Scientist: An exposed phenylalanine sits on a short helix in our target, a cadherin domain of protocadherin-10, and a helical minibinder is modelled against it.

The target sequence is: SQPVYDVYVTENNVPGAYIYAVSATDRDEGANAQLAYSILECQIQGMSVFTYVSINSENGYLYALRSFDYEQLKDFSFQVEARDAGSPQALAGNATVNILIVDQNDNAPAI

The starting binder is: NLLARRRLERRILRAGLRTIRLVINRLEELEREAERFPKVLEKVSIVRERATGILKRAKERANDPDAASIAKNHARTLLKAAAFASRLVKRAQ

In silico complex, binder last:
Amino acid sequence: SQPVYDVYVTENNVPGAYIYAVSATDRDEGANAQLAYSILECQIQGMSVFTYVSINSENGYLYALRSFDYEQLKDFSFQVEARDAGSPQALAGNATVNILIVDQNDNAPAI
Amino acid sequence: NLLARRRLERRILRAGLRTIRLVINRLEELEREAERFPKVLEKVSIVRERATGILKRAKERANDPDAASIAKNHARTLLKAAAFASRLVKRAQ
């Protein structure tokens, strides 16, 4: 019953750029509730997830901290936790984020 | 008050950029501490290189409307990445 986000990121992306928005407010939690978002620690290829992505705690925006290479990493996953900013013990929900790296040759633009 | 908001955003931006600089400085210290542990040194250097790239991009984008929020996010996340690097070095010693 917890949300799962499949987020496609074409390889060779620009480090530091926005990649996706995670929002627990779409789950109909109380109107006007302010949520605080955080990524739960885990390791990817032996490195902390915090060397791969960052999240804005106020709005759930995700940013890549590195350029991804499809040959080296095809996908990875982590959990995002949302808590009521006025009552931090009140967990509003968790979500799983699956980052799926797209091979640039397979994602050749149909521009 | 638009002027007050602009002043706050500039302050947040400067604090975020300073924090990222301090993370880089700490990672350079950790690299020196890890010189005798090649696998740990490699991981710490990756974190430092990523932090350096993030700082460079944040400076290039300092005039963007969301620059303050982005710098704050990156600074907070990079502090956690530095804590990871610090734990690796301490465990190697």

Colleague: That is target F50, which faces the binder's third helix. All structures and binding effects here come from prediction, with no laboratory measurement behind them.

Scientist: We compare each binder mutant with the incumbent, the best design so far. Does S69Y gain affinity?

Colleague: No, predicted affinity falls sharply. Binder S69, on helix 3, hydrogen-bonds to target N56. Tyrosine may be too bulky for that spot, but the mutant has no reliable pose to confirm it.

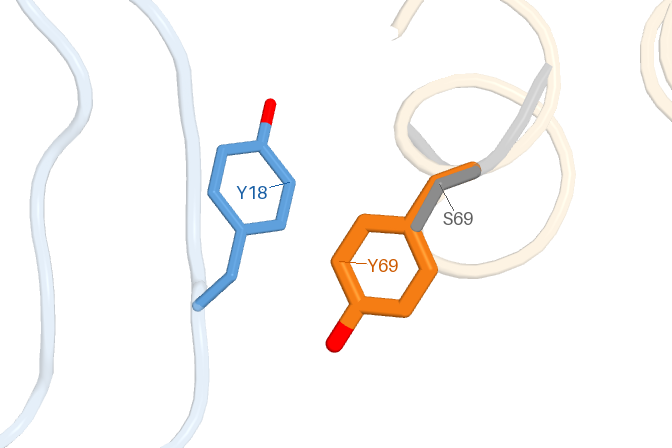
S69Y near target Y18, with the binders overlaid, the old side chain gray, the new one orange and target residues blue. Each close-up shows one of several predicted models, with close polar atoms joined by dashes; the description keeps to bonds found in a majority of the models.

Scientist: Which direction does binding move with N73L+F84H?

Colleague: Steeply downward, in the prediction. On helix 3, N73 hydrogen-bonds to target N56, while F84 rests against target M47 and S48. Leucine cannot make that bond and histidine is more polar than phenylalanine, but the docking becomes uncertain and neither replacement can be singled out.

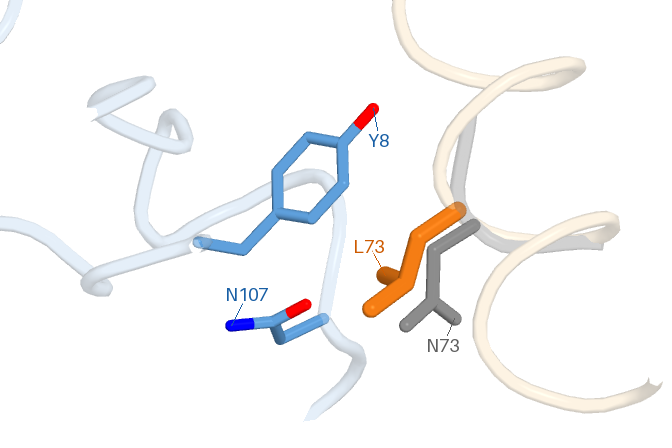
N73L with the binders overlaid, showing target Y8 and N107.

Scientist: How does F84L stack up against the incumbent?

Colleague: Far behind on predicted binding, with no dependable placement. Leucine is still hydrophobic, so the contact with target M47 and S48 may need the ring's reach or flat face.

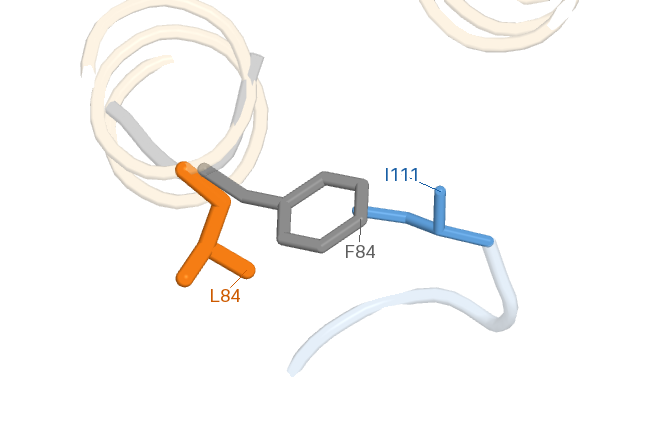
F84L with the binders overlaid, showing target I111.

Scientist: Does H74K improve affinity?

Colleague: No, it greatly reduces modelled affinity. Binder H74, on helix 3, hydrogen-bonds to target S54 and lies against Y63 and L65. A flexible, charged lysine probably suits those two hydrophobic neighbours poorly, though its own position is unresolved.

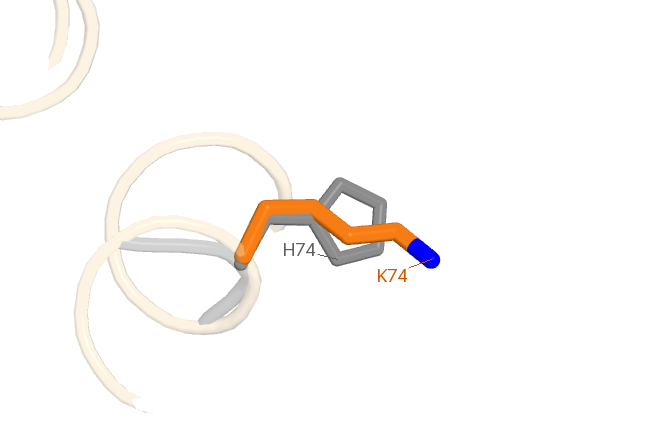
H74K with the binders overlaid.

Scientist: Which way does F84N take binding?

Colleague: Far downward, as computed, again without a trustworthy pose. A small polar amide presumably cannot replace the broad surface that phenylalanine offers target M47.

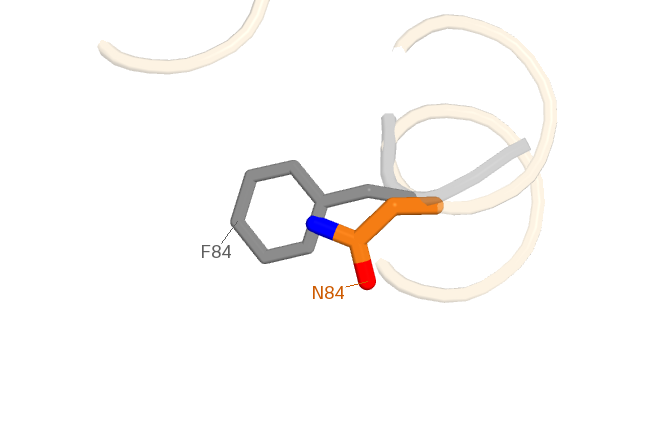
F84N with the binders overlaid.

Scientist: How does R57L compare with the incumbent?

Colleague: Roughly level in predicted binding. On helix 2, R57 lies along target V14, G16 and A17 and hydrogen-bonds to the P15 backbone. Leucine keeps only the G16 contact, suggesting that arginine's extra interactions add little overall. The starting design remains the incumbent.

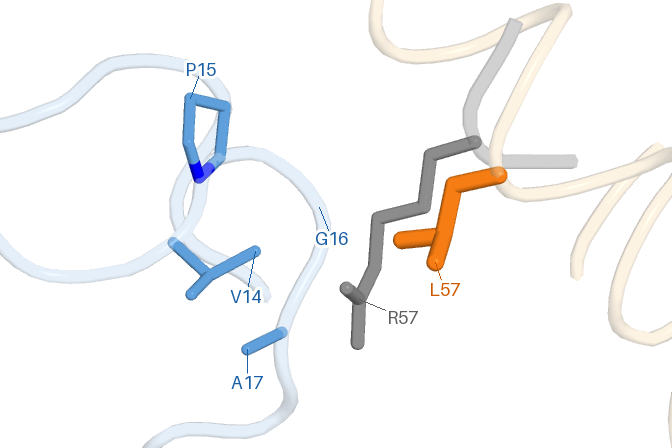
R57L beside target V14, P15, G16 and A17.

Scientist: Is R57L+A81V a gain in affinity?

Colleague: Yes, a large predicted gain, and both replacements carry forward. Binder L57 again touches target G16. On helix 3, A81 contacts only target F50, whereas valine spans F50 and T51. Since R57L alone is level, valine appears responsible in this setting, perhaps by filling space against the target's short helix.

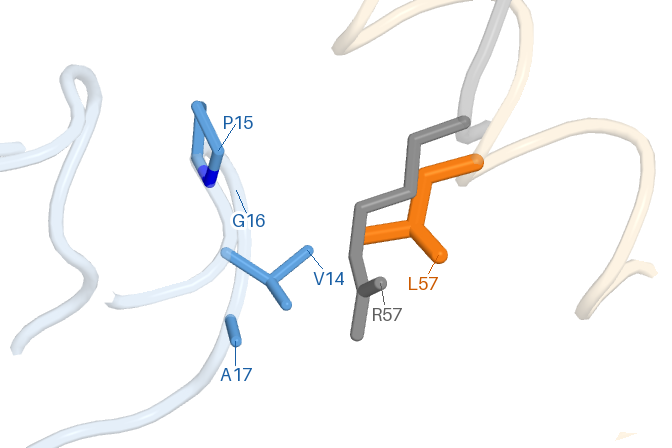
R57L in the double mutant, with target V14, P15, G16 and A17.

Scientist: Where does binding go with L57S?

Colleague: Downward, in the model, so leucine stays. Serine gives up the packing against target G16 and only grazes V14 and P15. This loop seems to prefer a side chain long enough to cover it, as leucine and arginine both are.

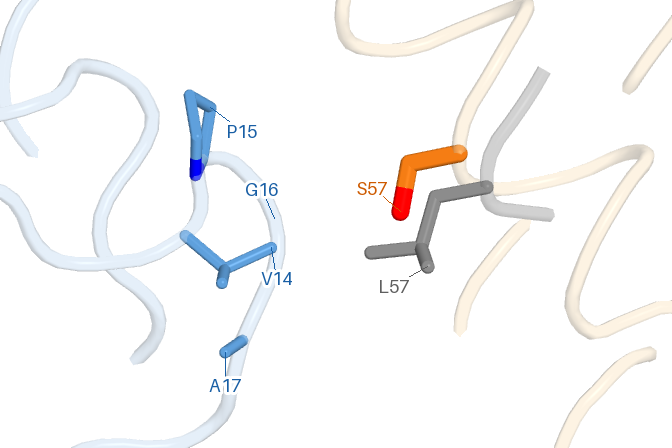
L57S beside target V14, P15, G16 and A17.

Scientist: How does R50S fare against the incumbent?

Colleague: Ahead on predicted binding, and it becomes the incumbent. Binder R50, on helix 2, hydrogen-bonds to the target T51 backbone but puts its positive charge near target R66. Serine loses the bond and still touches R66, so relief of charge repulsion is a likely explanation.

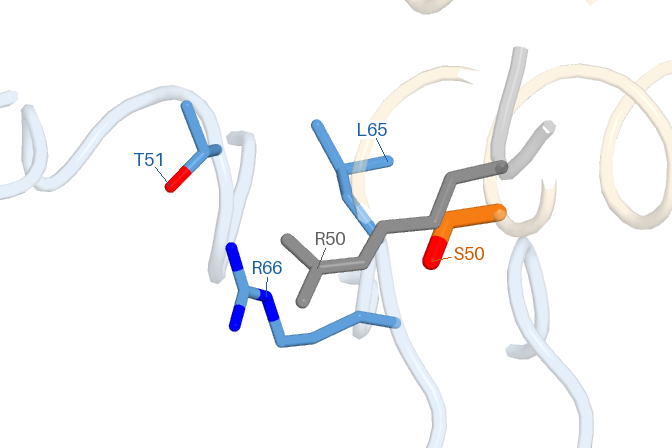
R50S with target T51, L65 and R66.

Scientist: Does L57R+F84W raise affinity?

Colleague: No, computed affinity drops heavily. Binder L57 now covers target V14, G16 and A17, while arginine reaches only V14. Tryptophan leaves target M47, hydrogen-bonds to S48 and leans on F50 and T51. The binder shifts, separating its S69 from target N56 and its I70 from target Y63. The larger ring may drive that shift, though this pair cannot establish it.

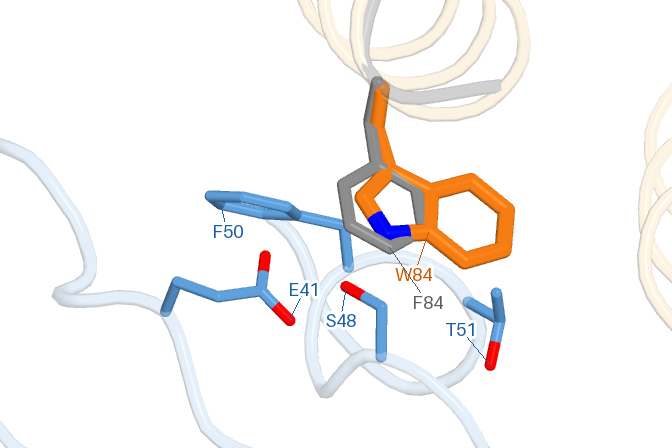
F84W with the binders overlaid, showing target E41, S48, F50 and T51.

Scientist: Which direction does L57R+L78F move binding?

Colleague: Nowhere; the prediction stays flat, and neither is kept. Arginine retains target G16 and A17 but loses V14. On helix 3, L78 has no consistent target contact, whereas phenylalanine reaches target L65. The replacements could each be neutral or could offset one another.

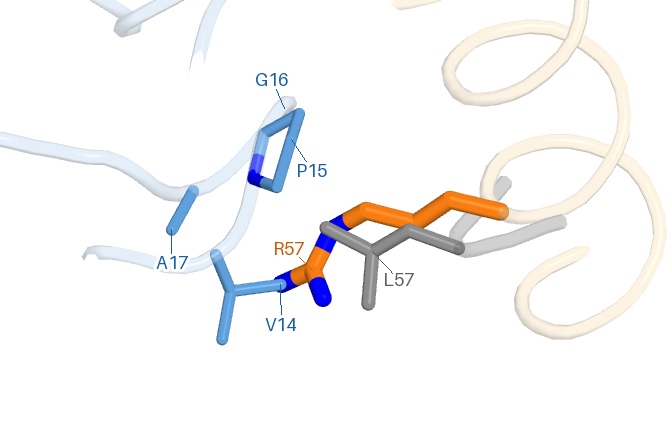
L57R beside target V14, P15, G16 and A17.

Scientist: How does F84W alone stack up?

Colleague: Behind the incumbent in modelled binding. Tryptophan keeps target M47 and S48 and adds T51, but binder T77 and K80 come away from target F50, and binder S50 from target R66. The extra bulk seems to disturb packing elsewhere, so phenylalanine stays.

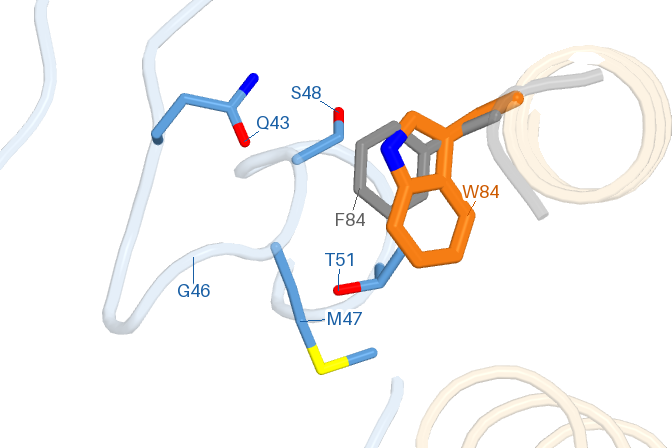
F84W with target Q43, G46, M47, S48 and T51.

Scientist: Does V81A gain affinity?

Colleague: No, expected affinity is about unchanged, and valine is retained. Alanine keeps target T51 but loses F50, while hydrogen bonds rearrange elsewhere. Valine's advantage thus seems to depend on context, showing with binder R50 but not with S50. The contacts do not clearly explain why.

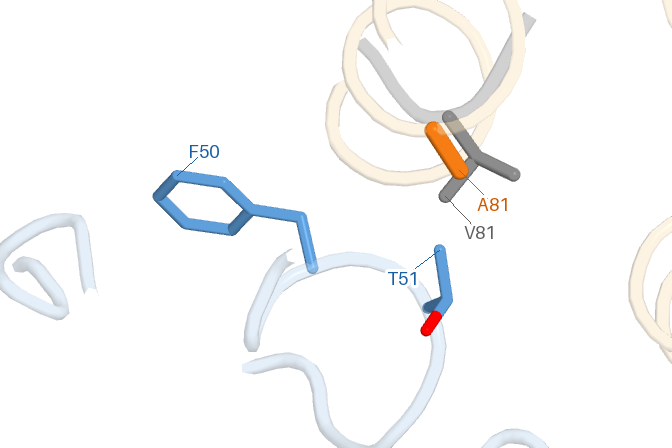
V81A beside target F50 and T51.

Scientist: Which way does binding move with H74I?

Colleague: Slightly upward in the prediction, making this the incumbent. Histidine here touches target G16 and Y63 and hydrogen-bonds to the G16 backbone. Isoleucine instead nestles against Y63 and L65, plausibly a better match for those hydrophobic side chains. Binder K72 also gains a salt bridge to target E58, and binder T77 a hydrogen bond to target S54.

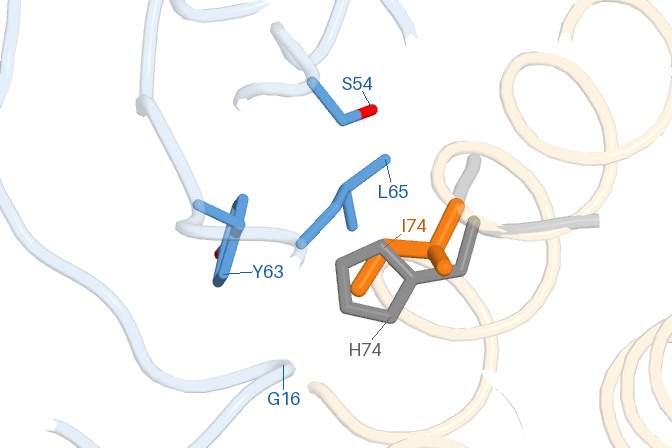
H74I with target G16, S54, Y63 and L65.

Scientist: Where does G53V+T77Y stand against the incumbent?

Colleague: Far behind on computed binding, with no credible docking. G53, on helix 2, just brushes target P15. T77, on helix 3, sits among target F50, S54 and L65. Both replacements add bulk and may crowd the interface, but their effects cannot be separated.

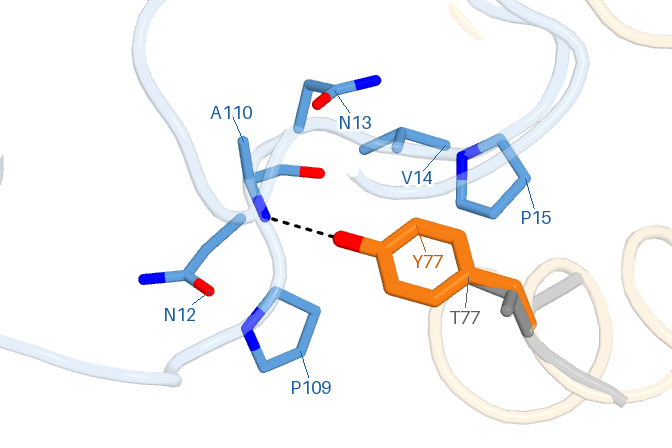
T77Y with the binders overlaid, showing target N12, N13, V14, P15, P109 and A110.

Scientist: Is T77D a replacement that raises affinity?

Colleague: No, predicted affinity holds about steady, so threonine stays. Aspartate keeps target F50 and the hydrogen bond to S54, loses L65, and adds a bond to the I55 backbone. New polar contacts may compensate for the lost packing.

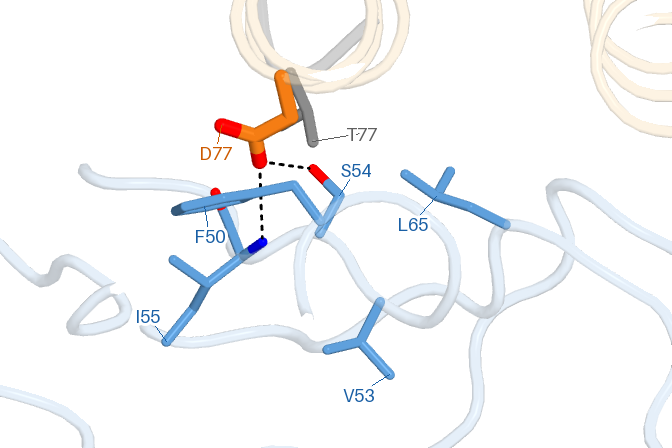
T77D with target F50, V53, S54, I55 and L65.

Scientist: Which direction does binding take with I70V+I74H?

Colleague: Downward, as modelled. At position 70 on helix 3, valine touches target Y63 just as isoleucine does. Histidine trades target L65 for G16, and the binder loses its K72 salt bridge and T77 hydrogen bond. Undoing H74I probably contributes, but the shorter valine may also cost something.

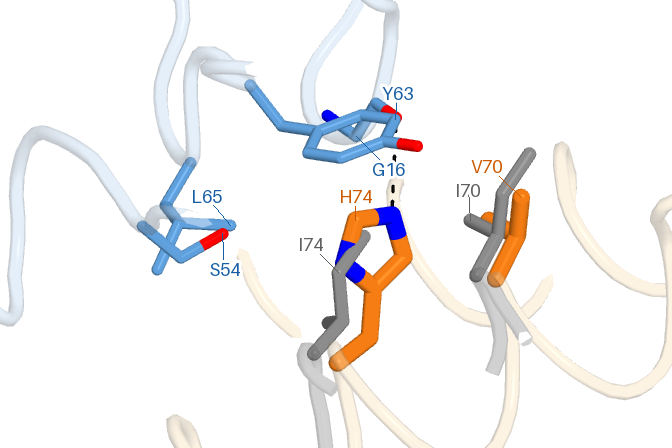
I70V+I74H with target G16, S54, Y63 and L65.

Scientist: Which design is best overall?

Colleague: The one carrying R50S+L57+I74+V81, that is, R50S+R57L+H74I+A81V relative to the start. It is predicted to bind far better than the starting binder, with a confidently modelled interface.

Its sequence is: NLLARRRLERRILRAGLRTIRLVINRLEELEREAERFPKVLEKVSIVRESATGILKLAKERANDPDAASIAKNIARTLLKVAAFASRLVKRAQ

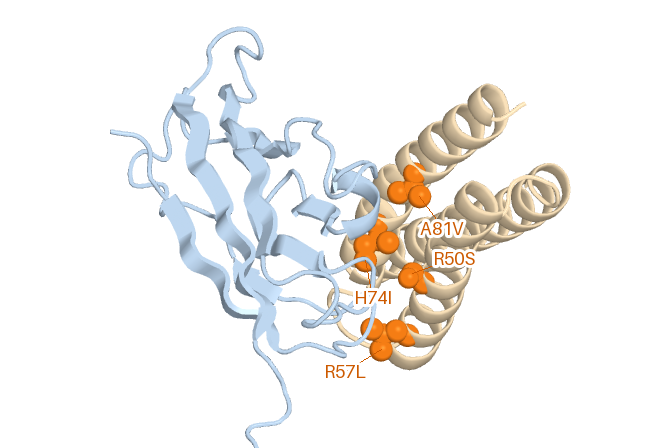
The final complex, with the target pale blue, the binder pale orange and side chains that differ from the start as orange spheres.

Scientist: So what does this target want from a binder?

Colleague: The predictions favor closely fitted side chains along helix 3. Binder position 84 does best with phenylalanine against target M47 and S48, ahead of leucine, asparagine and tryptophan. Isoleucine at 74 has a slight edge over histidine beside target Y63 and L65, with binder I70 also covering Y63. Position 77 accepts threonine or aspartate, both compact hydrogen-bond partners for target S54. Valine at 81 meets target F50 and T51, although alanine can match it in some settings. Polar binder S69, K72 and N73 engage the target stretch from N56 to E58.

On helix 2, they favor a small, neutral residue at 50 opposite target R66, and enough length at 57 to cover the loop around target G16. They argue against arginine at binder position 50, serine at 57, tyrosine at 69, lysine at 74, and enlarging 53 and 77 together.